User: An aspartate on one of the target's helices meets a lysine, a tyrosine and a leucine of my antibody Fv. The target is a stress-response A/B barrel domain-containing protein from Coprobacillaceae.

Target: MKHIIMVKFKDDIDNIDEIIDEIEVLFNKSVSIQGVSKVEIHQNIIHLPKRYDLMIVINMEKNSLLYFDNSDIHHIWKEKYGKYLSSKVIFDY

Starting Fv: VH: QVQLQESGPGLVKPSETLSLTCSVSGASIKIEGWIWIRQPAGKGLEWIGRFQYLLRNKYNPSLRSRVTMSVDTSKNQFSLKLTSVTAADTAVYYCARLGKTPNTPSYIDYWGQGTLVTVSS VL: DIQMTQSPATLSASVGDRVSITCRASQSIKKYLAWYQQKPGKAPKLLIYKASTLQSGVPSRFSGSGSGSEFTLTISSLQPDDFAIYYCQQYYSYPWTFGQGTKVEIK

Predicted structure:
Amino acid sequence: MKHIIMVKFKDDIDNIDEIIDEIEVLFNKSVSIQGVSKVEIHQNIIHLPKRYDLMIVINMEKNSLLYFDNSDIHHIWKEKYGKYLSSKVIFDY
Amino acid sequence: QVQLQESGPGLVKPSETLSLTCSVSGASIKIEGWIWIRQPAGKGLEWIGRFQYLLRNKYNPSLRSRVTMSVDTSKNQFSLKLTSVTAADTAVYYCARLGKTPNTPSYIDYWGQGTLVTVSS
Amino acid sequence: DIQMTQSPATLSASVGDRVSITCRASQSIKKYLAWYQQKPGKAPKLLIYKASTLQSGVPSRFSGSGSGSEFTLTISSLQPDDFAIYYCQQYYSYPWTFGQGTKVEIK
């Protein structure tokens, strides 16, 4: 399956490029989780109000979503980076 | 309440490796940023490096070739190693916590009490 | 590296005086400056971050101002507990650097 996280950042983040780099480093560690095979991180090339800023794609076995949800990676994502987000949506296929 | 406690040998011989551990209680080492700072006697403060769990470590370029940092998450501890020490490395060594803030870059909000390390024959 | 220069190096004052310490950065650090207080034999303690934000539990007689490359720490009415060494520190860019310190002592 592909677990897709799309986010939009709040306005007025002085060091947004550093935050994006940290998010990429964090999510790329997801391959250490059982059943996770690949992580892709894409920044939106079109900057309009209705568009999200960053898309994270995690390729995993369906049963690995629980392992991801309980991981240190997911916990750090929520606790440390959740405050930078104005919006987040999830899509699984 | 967060508490930080530095520990390690107070005396290190020249050319050997200085090793320090910071024990953290009242907070998880996995969430915040953590740093080492040193202060030679009667002198100013020097930032050594920053540790963040599952993120890149950052090091002062003046020390980069001699410094490493590591973590033991089961003990809630992070550690500093400084190799090939000389008398110039004699200082009080502090571990510290970076502030919980949406503003980045982060600032230092809490300091350990410090430990003196003397480099002497 | 961003150099931080404090002035004065030593400041002699009486209880009740208004005192100011200046910190200058070698290039703009926007507002990413912190002030610390250090008493003999003790670790530094955070007073102010983001140039002007007072840390919780710090007395309101402490205030910070400035942005860019010049910053000021002010103590509006000096108390006996305020005799210490004060450091500024930039956290705008790597490596993080400190000022040389300002000693505030009893006149």

Expert: That aspartate is D72, numbering sequentially along each chain rather than by an antibody scheme. Binder residues carry VH or VL, and unlabelled ones are the target's. All structures and binding effects here are computed, with no experimental measurements behind them. Each round is compared with the reference, the best design so far.

User: Round one is VH I31E with VH P102W. The isoleucine, in CDR-H1, rests on H75, I76 and E79, and the proline, in CDR-H3, on K83. What happens?

Expert: The pair scores far below the reference, and its placement is too uncertain to read contacts from. Glutamate may be repelled by E79, or tryptophan may be too bulky beside K83.

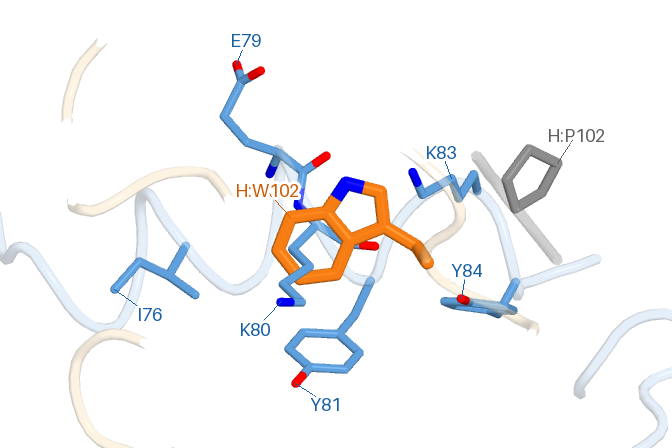
VH P102W near K83 and Y84, laid onto the earlier pose, with the old side chain gray, the new one orange and target residues blue. Each close-up shows one of several predicted models, with close polar atoms joined by dashes; some don't hold up in repeat predictions, and the text doesn't count them.

User: What about VH Y53M and VH L55M in CDR-H2? The tyrosine hydrogen-bonds to D72 and lies against I76, while the leucine covers E22, V25 and L26.

Expert: This scores far below too, with no dependable binding geometry. Methionine lacks the hydroxyl that suits D72, a plausible cost, though either edit could be responsible.

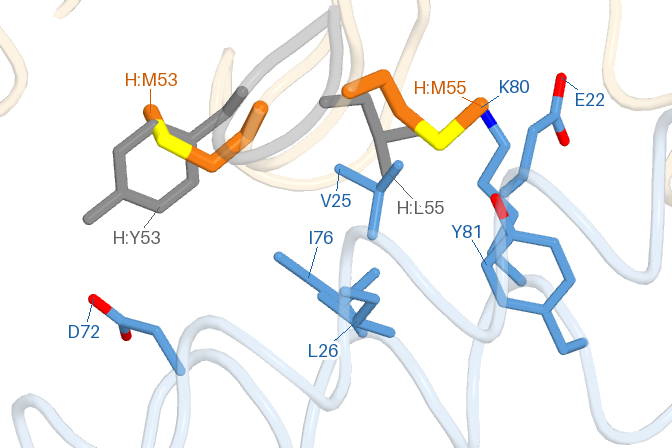
VH L55M and VH Y53M on the earlier pose, with E22, V25, L26, D72 and I76.

User: And VH Y53D, at that tyrosine on D72 and I76, plus VL K31Y, where the lysine grazes D14?

Expert: The variant scores far below the reference and cannot be placed reliably. An aspartate facing D72 would probably trade a hydrogen bond for repulsion.

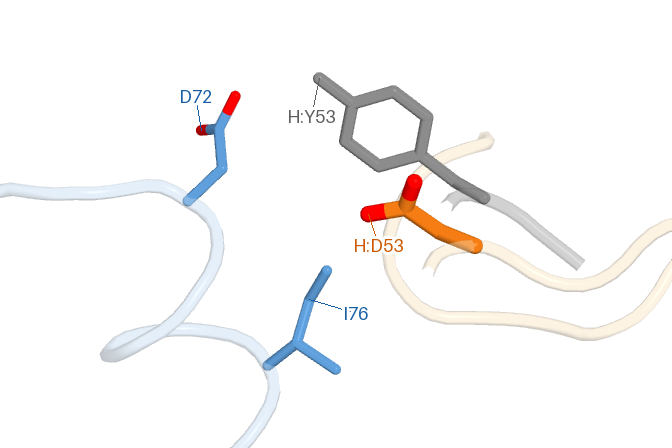
VH Y53D laid onto the earlier pose beside D72 and I76.

User: VH K30 forms a salt bridge with D72, and VH I31 contacts H75, I76 and E79. How do VH K30Q and VH I31V fare?

Expert: Mild as they look, they score far below, leaving the complex uncertain. Glutamine gives up the charge and valine some nonpolar surface, and either loss could matter.

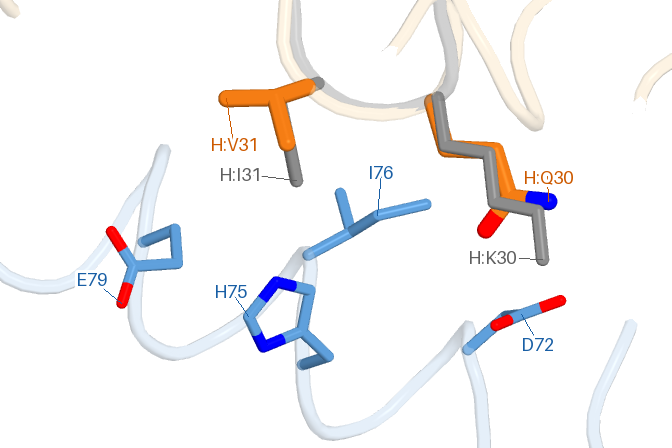
VH I31V and VH K30Q on the earlier pose, with D72, H75, I76 and E79.

User: Suppose VH I31R replaces that isoleucine on H75, I76 and E79, and VH P102L the proline on K83?

Expert: Again the design scores far below, without trustworthy contacts. Opposite charges at VH 31 have now fared alike, hinting that shape matters there, but both rounds also remove the proline.

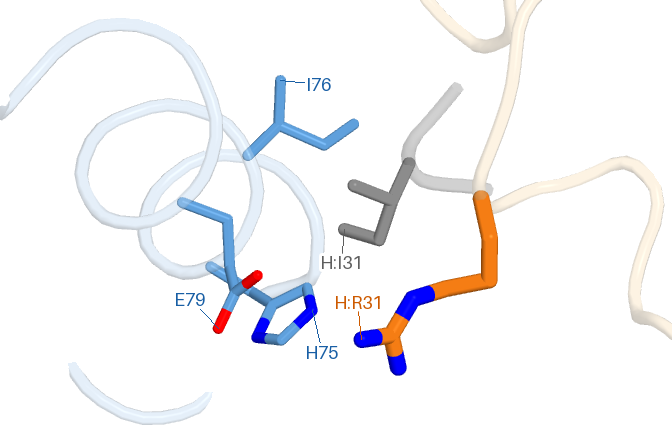
VH I31R beside H75, I76 and E79.

User: Next come VH L55W, at the leucine over E22, V25 and L26, and VH T101V, where the backbone hydrogen-bonds to K83.

Expert: Together they score far below the reference, and no arrangement is convincing. Valine keeps the backbone groups, so crowding by the rigid tryptophan is a reasonable guess.

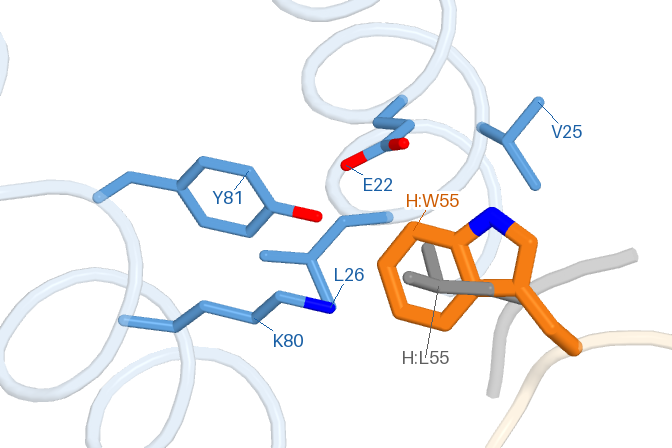
VH L55W among E22, V25, L26, K80 and Y81.

User: What of VH K30S and VH G33P? The lysine pairs with D72, and the glycine just brushes K80.

Expert: That combination scores far below, with its position on the target unresolved. Serine cannot replace the salt bridge, and proline may distort CDR-H1.

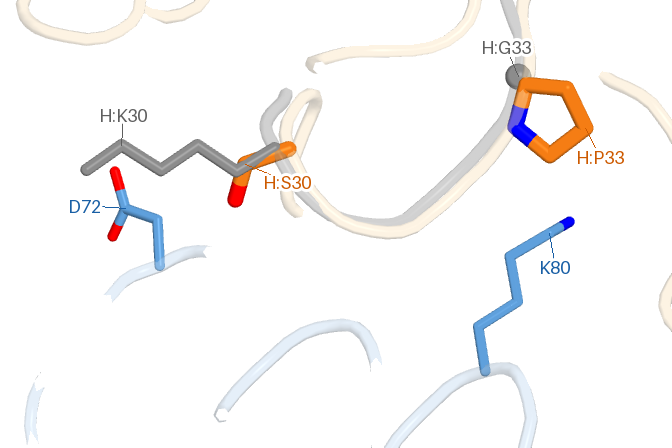
VH K30S and VH G33P with D72 and K80.

User: Now VH I31M, VH Y53M and VH T104S. The originals touch H75, I76 and E79; D72 and I76; and I19, respectively.

Expert: The variant scores far below and yields no reliable contacts. Flexible methionines may fit around I76 less snugly than the branched chain and ring they replace.

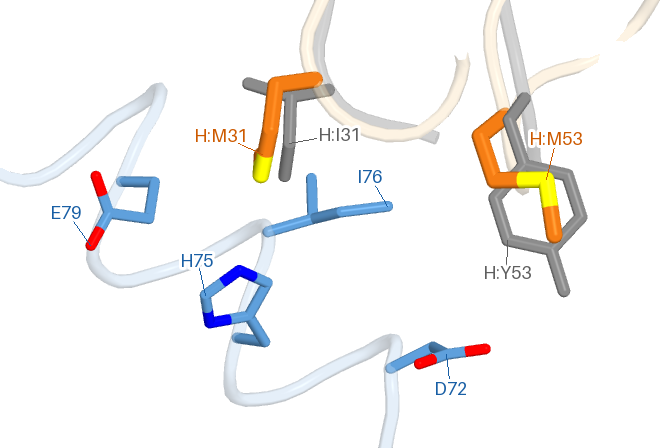
VH I31M and VH Y53M with D72, H75, I76 and E79.

User: In CDR-H3, VH N103 skims Y84 and VH T104 leans on I19. What do VH N103D and VH T104L do?

Expert: They score about level with the reference, which remains the starting design. The aspartate still skims Y84, and the leucine reaches both I19 and Y84. VH Q52 settles against K80, while VH I31 loses I76, so gains and losses may cancel.

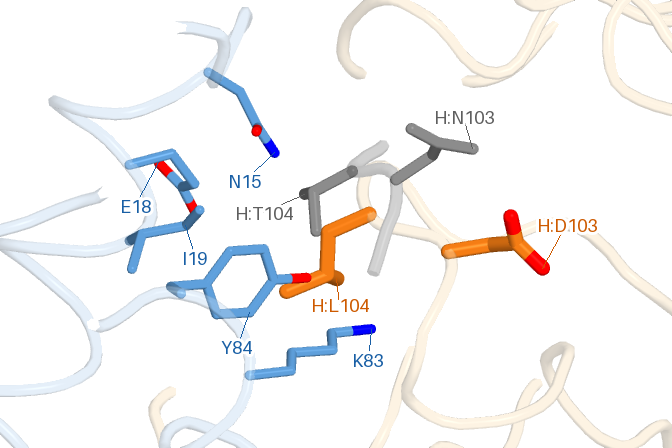
VH T104L and VH N103D near N15, I19 and Y84.

User: How about VH L54F with VL Y32Q? The leucine nestles among L26, K29, D72 and I76, and the CDR-L1 tyrosine hydrogen-bonds to D14.

Expert: This scores far below, and the docking is uncertain. Phenylalanine may suit the space between the helices poorly, and glutamine may miss the tyrosine's fit against D14.

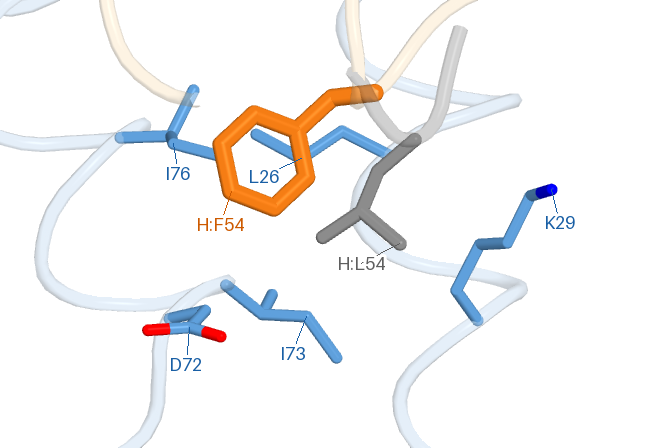
VH L54F laid onto the earlier pose among L26, K29, D72, I73 and I76.

User: Take VH L54I at that same leucine, VH R56K where arginine pairs with D21 and covers V25, and VH P102N at the proline on K83.

Expert: The result scores below the reference, plainly though less steeply, and again lacks a dependable placement. The first two edits keep their chemical character, so exact shape, or the proline's rigidity, may count.

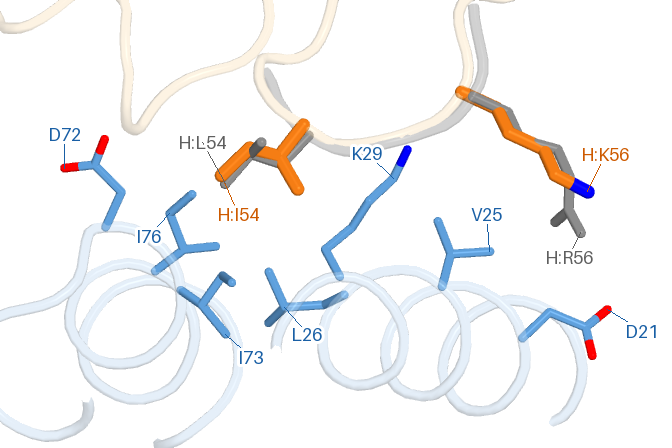
VH L54I and VH R56K with D21, V25, L26, K29 and I76.

User: Neither VH K100 nor VH S106 holds a lasting contact with the target. What comes of VH K100S and VH S106P?

Expert: They score far above the reference, and this design takes its place. VH S100 hydrogen-bonds to K83, and VH P106 lightly touches N15. Elsewhere, VH L54 leaves D72 and VH R50 comes near the like-charged K80. Removing a positive charge near K83 may help, as may stiffening CDR-H3; the round cannot separate them.

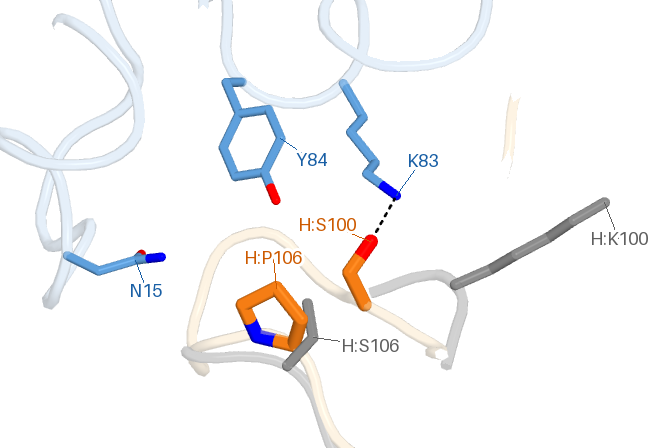
VH K100S and VH S106P with N15, K83 and Y84, the old binder laid onto the new pose.

User: On that design, what about VH G33D and VH N103S? The glycine brushes K80, and the asparagine grazes D12 and D14.

Expert: This scores far above and becomes the reference. VH D33 forms a salt bridge with K80, while the serine keeps the same faint contacts. VH Q52 shifts its hydrogen bond from K80 to E22, and VH R50 no longer sits near K80. The new charge pair is the likelier cause, though it is not tested alone.

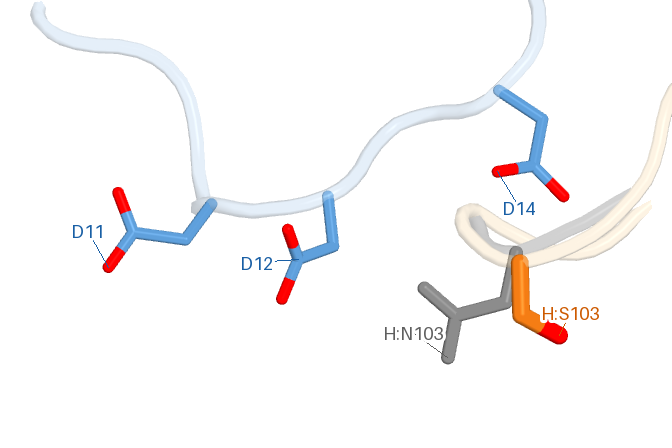
VH N103S beside D11, D12 and D14.

User: Then VH L55R, VH G99L and VL Y92N? The leucine lies on E22, V25 and L26, and the others make no persistent contact.

Expert: The design scores plainly above the reference, so all three edits carry forward. VH R55 lies along E22, L26 and Y81 and hydrogen-bonds to Y81, despite nearing K80. The other two still make no lasting contact. VH T101 gains a backbone hydrogen bond to Y84, and VH Q52 rests on E22. Against that, VH D33 nears E22, and a VH S100 hydrogen bond to K83 and the VL K50 salt bridge with D14 are lost. Arginine may suit this spot by offering both a nonpolar stem and a polar tip, which methionine and tryptophan do not combine in the same way.

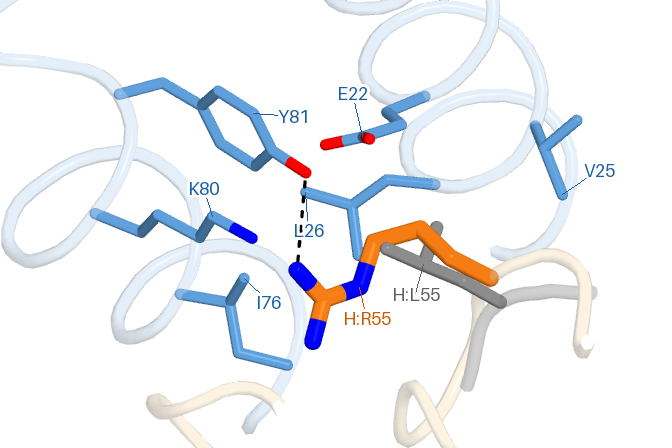
VH L55R among E22, V25, L26, K80 and Y81.

User: VH L54 now rests on I76, and VH P105 on N15. How do VH L54F and VH P105D fare?

Expert: They score far below the reference. The phenylalanine touches L26, K29, I76 and Y81, but the aspartate hardly reaches N15. VH R50 loses its salt bridges with E18 and E22, although VH R55 gains one with D21 and VL K50 one with D14. The larger ring or the loss of proline may shift the binder, so broader contact need not mean a better fit.

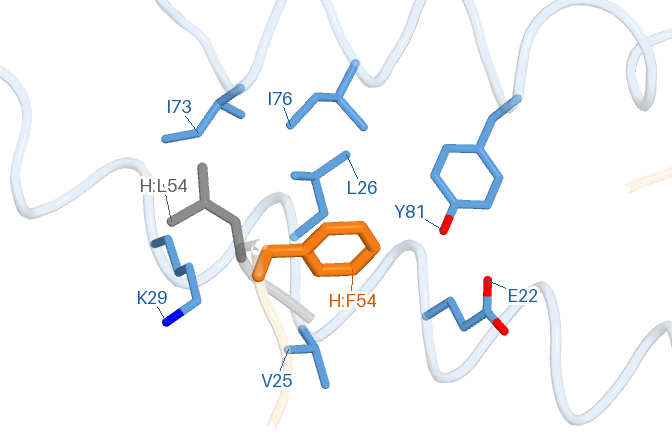
VH L54F among L26, K29, I76 and Y81.

User: And VH D33N, VH K58G and VH P105A? The aspartate pairs with K80 near E22, the lysine grazes E18, and the proline rests on N15.

Expert: The variant scores far below. VH N33 keeps only a hydrogen bond to K80, the glycine loses touch, and the alanine brushes D14. VH E32 now pairs with K83 and VH R55 with D21, but VH R50 again loses E18 and E22. Neutralizing the partner of K80 is a likely cost, as is removing the proline, an edit site shared with the previous round.

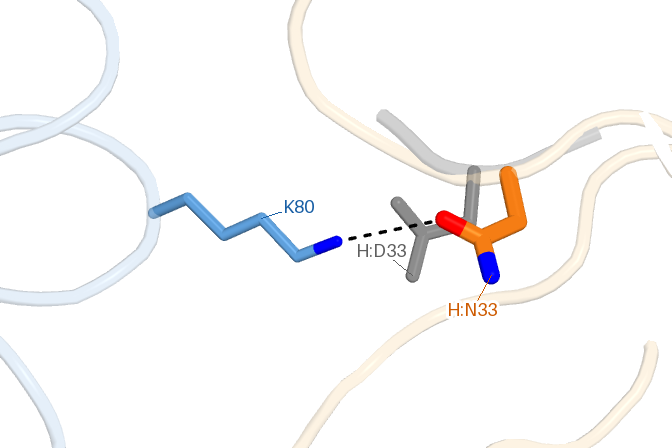
VH D33N beside K80.

User: Which design is best overall?

Expert: The one from round fourteen, which scores far above the start and has a confidently predicted interface. It carries VH G33D, L55R, G99L, K100S, N103S and S106P, plus VL Y92N.

Final Fv: VH: QVQLQESGPGLVKPSETLSLTCSVSGASIKIEDWIWIRQPAGKGLEWIGRFQYLRRNKYNPSLRSRVTMSVDTSKNQFSLKLTSVTAADTAVYYCARLLSTPSTPPYIDYWGQGTLVTVSS VL: DIQMTQSPATLSASVGDRVSITCRASQSIKKYLAWYQQKPGKAPKLLIYKASTLQSGVPSRFSGSGSGSEFTLTISSLQPDDFAIYYCQQYNSYPWTFGQGTKVEIK

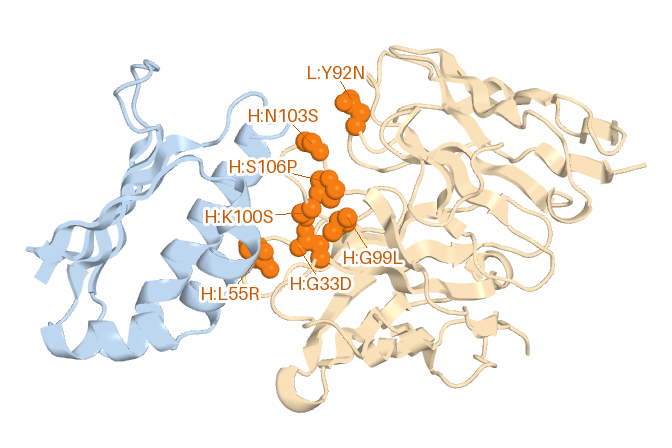
The final complex, target pale blue and binder pale orange, with side chains changed from the start as orange spheres.

User: So what does this target want from a binder?

Expert: The predictions favor matched charges along its helices: lysine at VH 30 for D72, aspartate at VH 33 for K80, and arginines at VH 50 for E18 and E22 and at VH 56 for D21. Around I76 they favor isoleucine at VH 31, leucine at VH 54 and tyrosine at VH 53, which also hydrogen-bonds to D72. Arginine at VH 55 reaches Y81, and tyrosines at VL 32 and VL 94 hydrogen-bond to D14 and E18.

In CDR-H3 they favor serine at VH 100 and prolines at VH 102, 105 and 106, with the backbone hydrogen-bonding to K83 and Y84. They disfavor bulky rings at VH 54 and 55, neutralizing the partners of D72 or K80, and replacing VH I31, VH Y53 or the prolines at VH 102 and 105. Every round combines edits, so each single-position preference remains an inference.